The target is an S24 family peptidase from Hyphomicrobiales.

Target sequence: MPEWMLSRMGVRAPHVAAFPSQGDSMTPTINDGDVVFVDTRHRVPSPPGIYALADEFGGVIVKRLEVTSRPGEETITVRISSDNPRHLDRELTLEEITIVGRYIGRFTI

Starting nanobody, numbered sequentially along the chain: QVQLVESGGGLVQAGGSLRLSCAASGRTLIDYLVGWFRQAPGKEREFVAAIVVSIDFTYYADSVKGRFTISRDNAKNTVYLQMNSLKPEDTAVYYCAALEISSEYIGDYRFAYWGQGTQVTVSS

The predicted pose of the binder on its target:
Amino acid sequence: MPEWMLSRMGVRAPHVAAFPSQGDSMTPTINDGDVVFVDTRHRVPSPPGIYALADEFGGVIVKRLEVTSRPGEETITVRISSDNPRHLDRELTLEEITIVGRYIGRFTI
Amino acid sequence: QVQLVESGGGLVQAGGSLRLSCAASGRTLIDYLVGWFRQAPGKEREFVAAIVVSIDFTYYADSVKGRFTISRDNAKNTVYLQMNSLKPEDTAVYYCAALEISSEYIGDYRFAYWGQGTQVTVSS
């Protein structure tokens, strides 16, 4: 592929976001200071796993999500947990959370 | 799969500047995390700086913050390390490395592709 064609085509729309993790809520799975990668096209809480969520002040937090409602229910409920056992689980409706993307990995410096 | 070639190393006086290049072939770097590492004689390889190429997200080791800048030129499939205010302690072989970020892989990422290195020597 010629270099000029790569330049014209060459910025793929990024679907991967990256951000530094702060705090210990996902320890030991994700440690303070890790760079976290998420797939921003994956914004539903299935399969069960780790997801990035927006908070109301424009920040991003990382939590484990699992749908707890039965298939076919009108209201979808989601368990939100931290891998650090010092943090308590919560259950919210899907409408109460904003999923930014699905966790795909981390890089530790 | 991807091949990395570093260039731009050399001898420079303390306080000087140097720009390293990491040119990639085989694959475009757009889906990669690209990092610079360095190794001085008798020391372990250490992290210097990295860039998520697709979104221009950068981060640095504390020892180089404010002095070094990592950047990219996607048209040239190249990542740069601008090194300013160089110190004798920056003397090392500098390596470019890459890892592919994929939504189909979940886990810890490790750099899989490494260049041959380029020598940087900072004289006092």

All structures and outcomes here are computed predictions, and none has been tested experimentally.

## Candidate 1

What does Ser54Ile + Ile101Asp + Ser103Leu + Ile106Val do to the starting nanobody? It ranks worse, with no reliable binding position predicted, so the start remains the parent sequence. In CDR3, Ile101 lies against target Val16 and Phe37, Ser103 meets target Asp39, and Ile106 touches target Tyr103 and Ile104; Ser54 in CDR2 has no regular partner. A charge on the hydrophobic patch under position 101 may be costly, but no substitution is isolated.

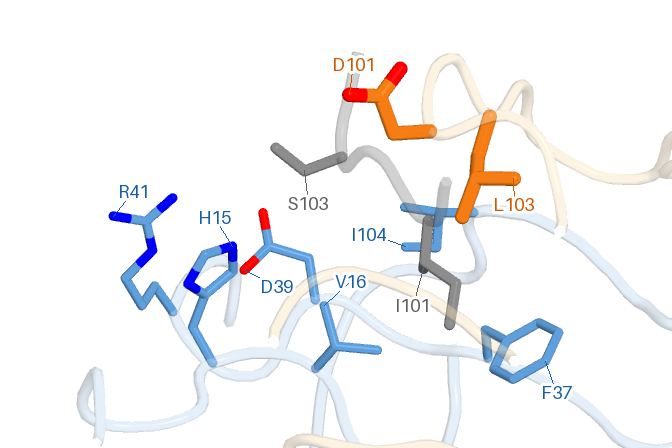
Ser103Leu and Ile101Asp overlaid on the parent's pose near target Val16, Phe37 and Asp39, with old side chains gray, new ones orange and target residues blue. Dashes in these pictures mark polar contacts in a single prediction; the description keeps to bonds found in a majority of the models.

## Candidate 2

How does Tyr59Ile + Asp108Glu fare? The pair scores above the parent sequence and replaces it. In CDR2, Ile59 keeps the tyrosine's contacts with target Val35 and Ile109 but gives up target Phe107. In CDR3, Glu108 preserves the salt bridge to target Arg106. A compact aliphatic group may suit the nonpolar patch, or the longer acid may reach more easily; either could account for the gain.

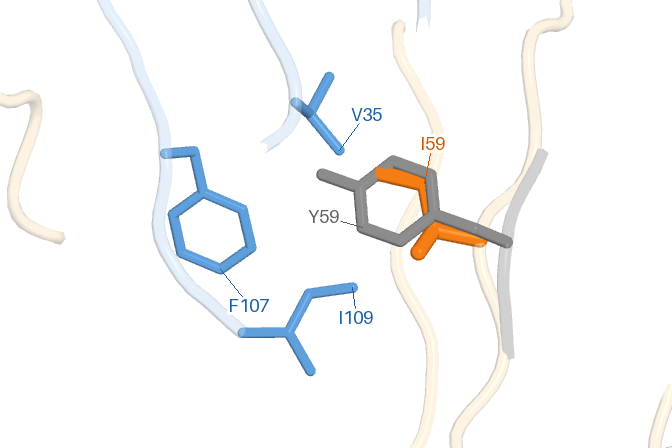
Tyr59Ile beside target Val35, Phe107 and Ile109.

## Candidate 3

Does Ile55Val + Tyr109Phe change anything? It ranks about level, and the parent sequence stays. Ile55 in CDR2 only grazes target Val16 and Ala18, and valine has no lasting contact. Binder Phe109 still rests against target Phe37 and Gly105 and keeps the backbone hydrogen bond with target Arg106. The hydrogen bond to the backbone of target Ile104 disappears, suggesting that the ring matters more than its hydroxyl.

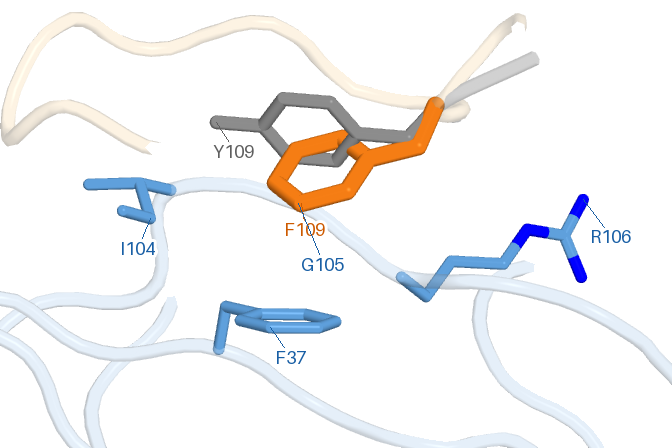
Tyr109Phe among target Phe37, Ile104, Gly105 and Arg106.

## Candidate 4

What happens with Phe57Leu + Leu99Lys? The calculation disfavors it and cannot settle on a pose, so neither is kept. Phe57 in CDR2 covers target Ala18 and Pro20, while Leu99 in CDR3 brushes target Phe107. Losing a broad ring or putting a charge near a hydrophobic surface could each be responsible.

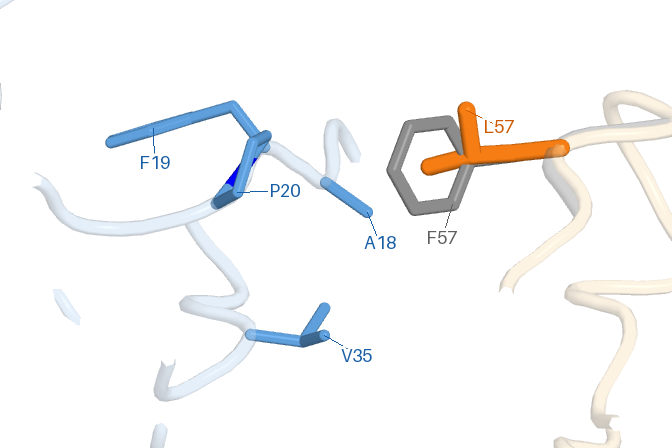
Phe57Leu overlaid on the parent's pose near target Ala18, Phe19, Pro20 and Val35.

## Candidate 5

Where does Leu33Ser + Leu99Phe + Ile101Gln + Ile106Val rank? Far lower, with an uncertain placement, and it is discarded. Leu33 in CDR1 normally touches target Phe107, and binder Ile101 touches target Val16 and Phe37. Making both polar plausibly removes hydrophobic cover from these rings, though the substitutions at 99 and 106 may contribute.

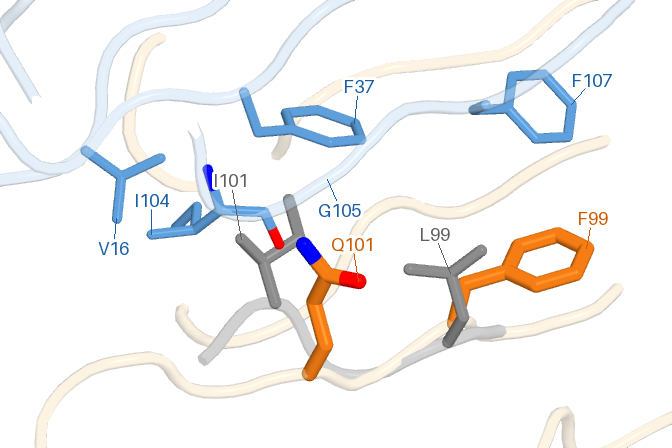
Ile101Gln and Leu99Phe overlaid on the parent's pose near target Val16, Phe37 and Phe107.

## Candidate 6

What comes of Leu99Tyr + Gly107Pro? It underperforms badly in silico, yields no dependable pose and is dropped. Binder Gly107 forms a backbone hydrogen bond with target Arg106. Proline restricts the backbone and lacks an amide hydrogen, so it could disrupt that pairing. The larger tyrosine might also crowd target Phe107.

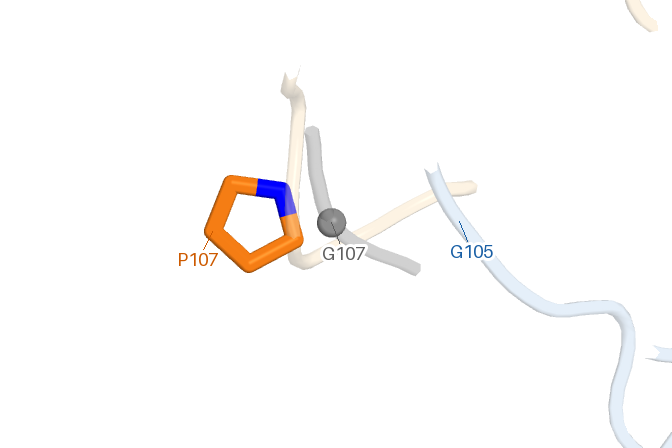
Gly107Pro beside target Gly105.

## Candidate 7

What is the effect of Ser103Trp? It scores below the parent sequence, which stands. Binder Ser103 touches target Asp39 and hydrogen-bonds to target Arg41, whereas the tryptophan variant cannot be placed reliably. The indole may be too bulky for this charged spot.

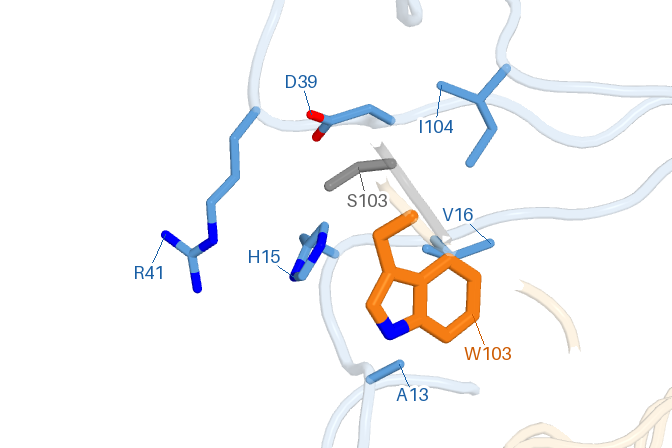
Ser103Trp near target His15, Asp39 and Arg41.

## Candidate 8

And Leu33Ile? It ranks worse, without a trustworthy pose, and leucine stays. Binder Leu33 sits against target Phe107. Isoleucine is similarly hydrophobic but branches nearer the backbone, so shape probably matters here.

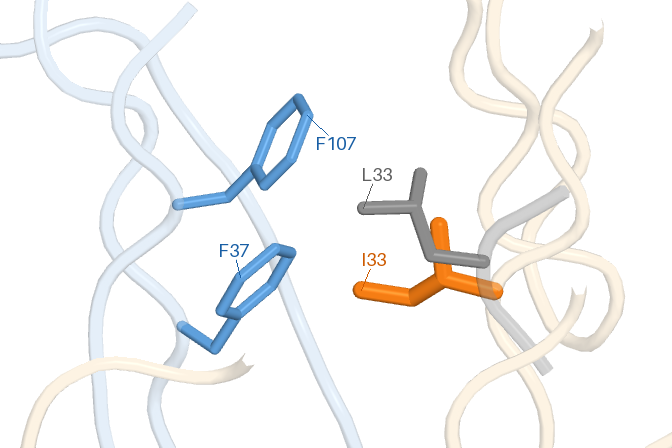
Leu33Ile beside target Phe37 and Phe107.

## Candidate 9

How does Val52Arg + Leu99Phe + Tyr105Phe + Glu108Asp compare? It scores far below the parent sequence, has no clear pose and is set aside. Val52 in CDR2 skims target Ala18 and Phe37, a nonpolar setting that seems ill suited to arginine. Binder Leu99 and Tyr105 lightly touch target Phe107 and Ile104, respectively. Aspartate at 108 already bridged to target Arg106 in the start, making it a less obvious suspect.

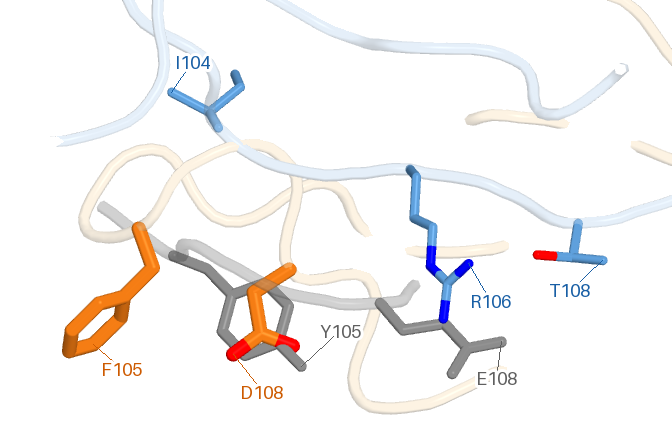
Glu108Asp and Tyr105Phe overlaid on the parent's pose near target Ile104, Arg106 and Thr108.

## Candidate 10

What does Ile106Asp do on its own? The calculation favors it, and it joins the parent sequence. Binder Asp106 keeps the contact with target Tyr103 and releases target Ile104. Meanwhile binder Val52 settles against target Phe37, and binder Tyr109 against target Arg106. No new salt bridge appears, so the benefit may come from how the loop sits.

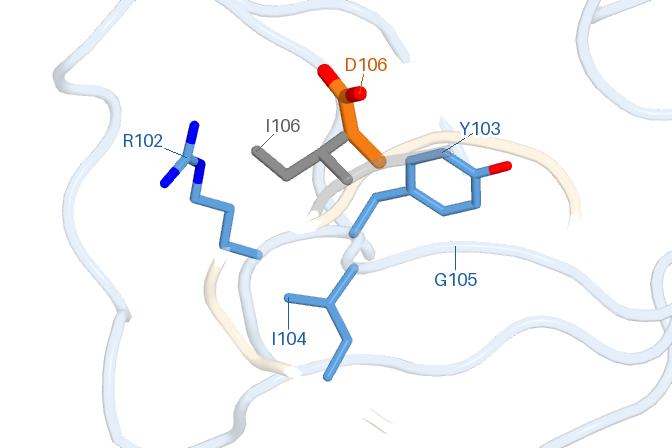
Ile106Asp near target Arg102, Tyr103, Ile104 and Gly105.

## Candidate 11

What if Ile59Tyr restores the original residue? The design ranks far lower, with no convincing pose, so isoleucine remains. Binder Ile59 lies against target Val35 and Ile109. Tyrosine was accommodated in the start, but with Asp106 and Glu108 present the smaller aliphatic side chain appears to fit much better.

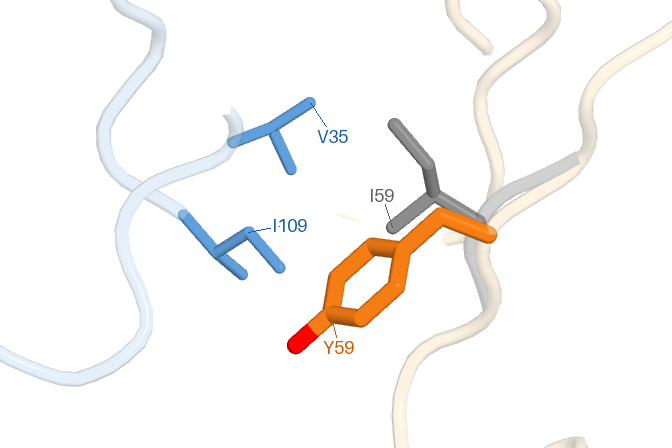
Ile59Tyr overlaid on the parent's pose beside target Val35 and Ile109.

## Candidate 12

How does Leu33Lys + Ile55Trp perform? It is strongly disfavored by the calculation, which leaves its placement unresolved, and neither is retained. Lysine puts a charge where binder Leu33 meets target Phe107, and tryptophan adds bulk where binder Ile55 meets target Ala17. Either could upset the fit.

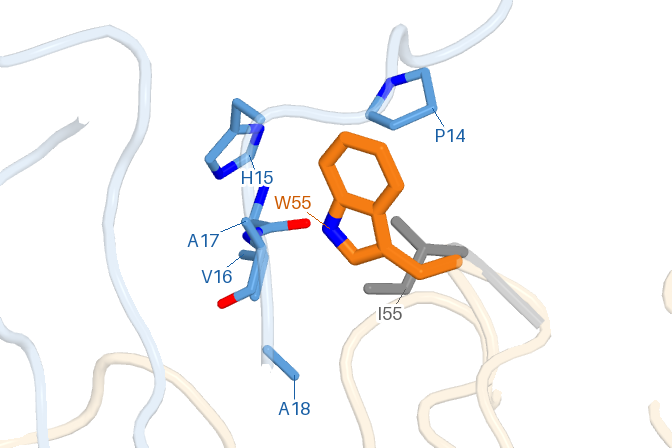
Ile55Trp overlaid on the parent's pose near target Val16, Ala17 and Ala18.

## Candidate 13

What about Ser103Leu alone? It roughly ties with the parent sequence and is not adopted. Binder Ser103 now only brushes target Asp39, Arg41 and Ile104. Leucine makes firmer contact with target Asp39, but binder Ile101 loses target Val16, perhaps offsetting any gain.

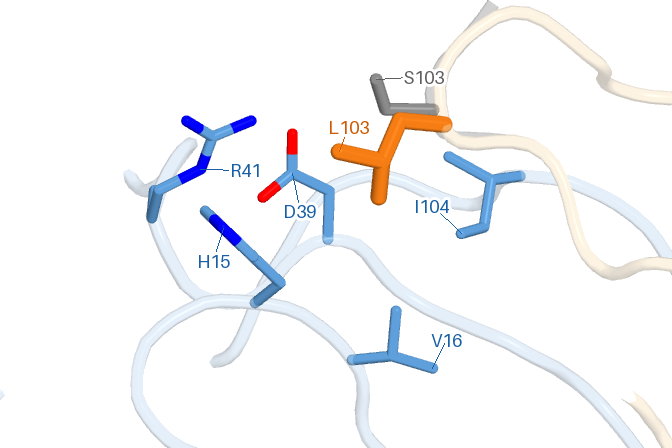
Ser103Leu near target Val16, Asp39, Arg41 and Ile104.

## Candidate 14

Where does Gly107Arg land? It scores far below the parent sequence, with no reliable pose, so glycine stays. As with proline, the backbone pairing with target Arg106 is at stake. The position may leave no room for a side chain, or may require a conformation that glycine adopts most easily.

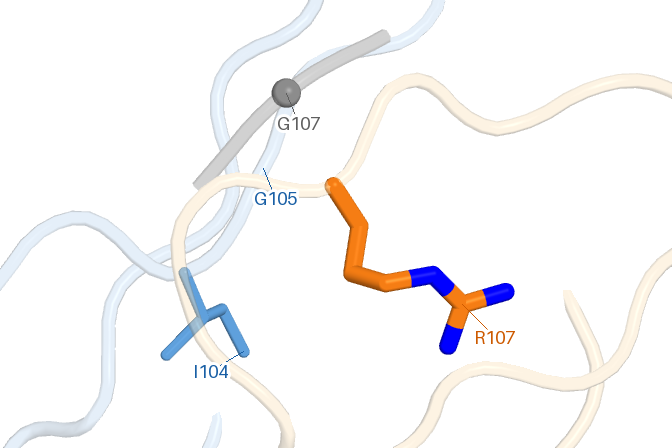
Gly107Arg beside target Ile104 and Gly105.

## Candidate 15

What follows from Ser102Arg? It outperforms the parent sequence in silico and is carried forward. At this CDR3 position, both residues only graze target Ile104, and a salt bridge between binder Asp31 and target Arg12 is lost. The contacts do not explain the improvement.

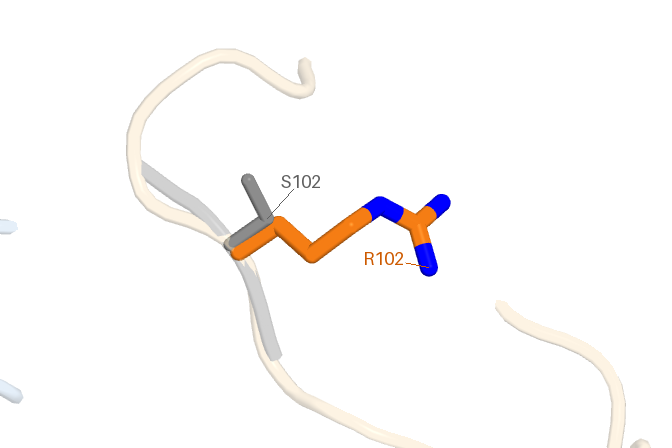
Ser102Arg, with no target residue close enough to be drawn.

## Candidate 16

How does Ser103Leu + Ala112Asp rank? Much worse, and the parent sequence is unchanged. Binder Leu103 reaches target His15 and Asp39, while binder Asp106 loses target Tyr103. Position 112 in CDR3 has no sustained target contact either way. Since Ser103Leu was neutral in an earlier parent, Asp112 is the likelier cause, perhaps through loop shape.

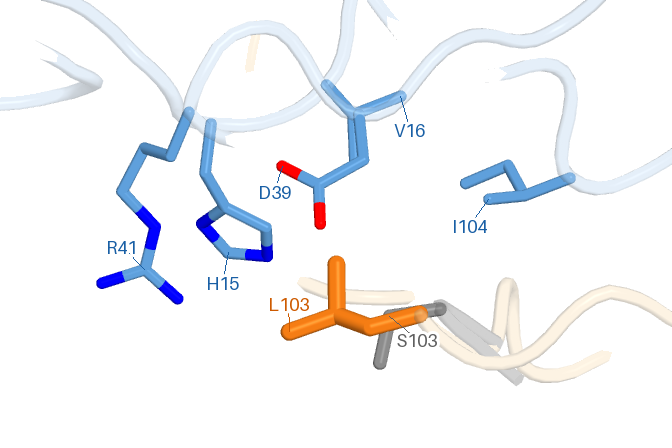
Ser103Leu near target His15 and Asp39.

## Candidate 17

What does Tyr32Phe + Leu99Val + Ser103Leu + Arg110Lys bring? It ranks higher and becomes the parent sequence. Binder Leu103 touches target Asp39, and as binder Val99 withdraws from target Phe107, binder Ile59 gains contact with that ring. Positions 32 in CDR1 and 110 in CDR3 have no steady partners before or after. Repacking around the ring may help, but no single substitution can be credited.

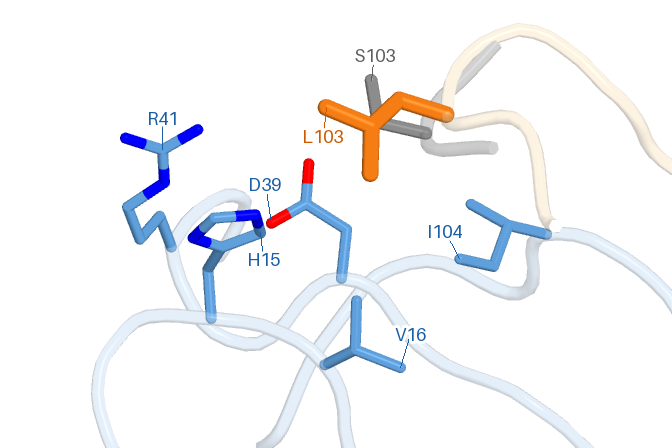
Ser103Leu with target His15, Val16, Asp39, Arg41 and Ile104.

## Candidate 18

What is the result of Arg102Trp? It underperforms in silico, so arginine is retained. Both side chains only skim target Ile104, while binder Ile55 gains contact with target Ala18 and binder Tyr109 with target Arg106. These contacts do not account for the decline.

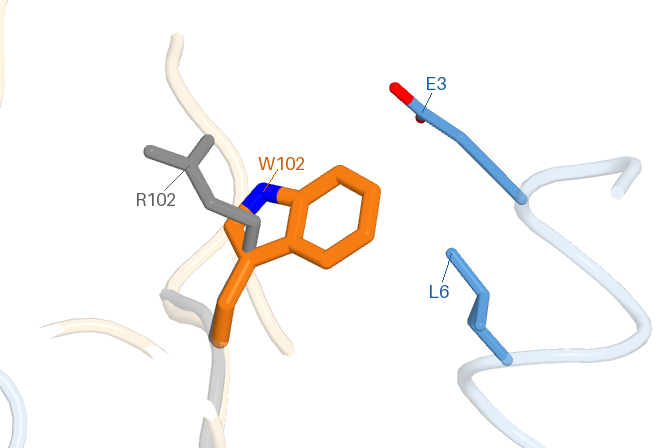
Arg102Trp near target Glu3 and Leu6, with the old binder overlaid on the new pose.

## The resulting design

Candidate 17 is the best overall, ranking far above the start with a confidently predicted interface. It carries Tyr32Phe + Tyr59Ile + Leu99Val + Ser102Arg + Ser103Leu + Ile106Asp + Asp108Glu + Arg110Lys.

Its sequence: QVQLVESGGGLVQAGGSLRLSCAASGRTLIDFLVGWFRQAPGKEREFVAAIVVSIDFTIYADSVKGRFTISRDNAKNTVYLQMNSLKPEDTAVYYCAAVEIRLEYDGEYKFAYWGQGTQVTVSS

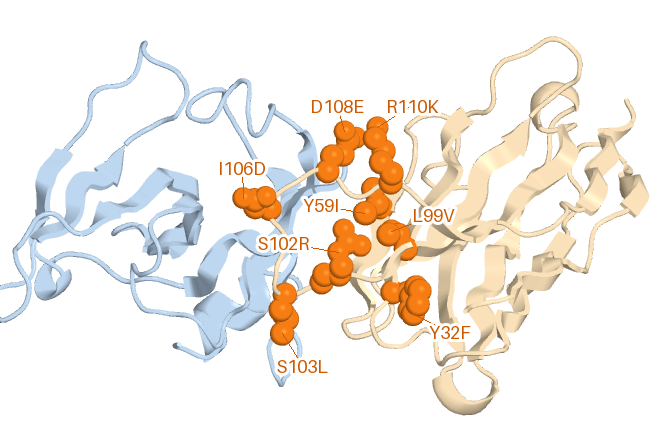
The final complex, with the target pale blue, the binder pale orange and side chains that differ from the start as orange spheres.

## What this target wants

The predictions favor hydrophobic cover over the target's strands. Binder Leu33, Val52, Ile101 and an aromatic ring at 109 surround target Phe37. Binder Leu33, Ile59, Phe111 and framework Phe47 meet target Phe107, while binder Phe57 covers target Ala18, Phe19 and Val35. Shape counts, with leucine preferred to isoleucine at 33 and isoleucine to tyrosine at 59.

They also favor CDR3 pairing with target Arg106, through the backbones of binder Gly107 and Tyr109 and a salt bridge from an acid at 108. Nearby, aspartate is preferred at binder position 106 and arginine at 102, while 103 accepts serine or leucine.

The calculations argue against replacing binder Gly107 or placing tryptophan at 102 or 103. Polar or charged residues at 33, 52, 99 and 101, aromatic rings at 99 and aspartate at 112 also look unfavorable, though they were tried only in combinations.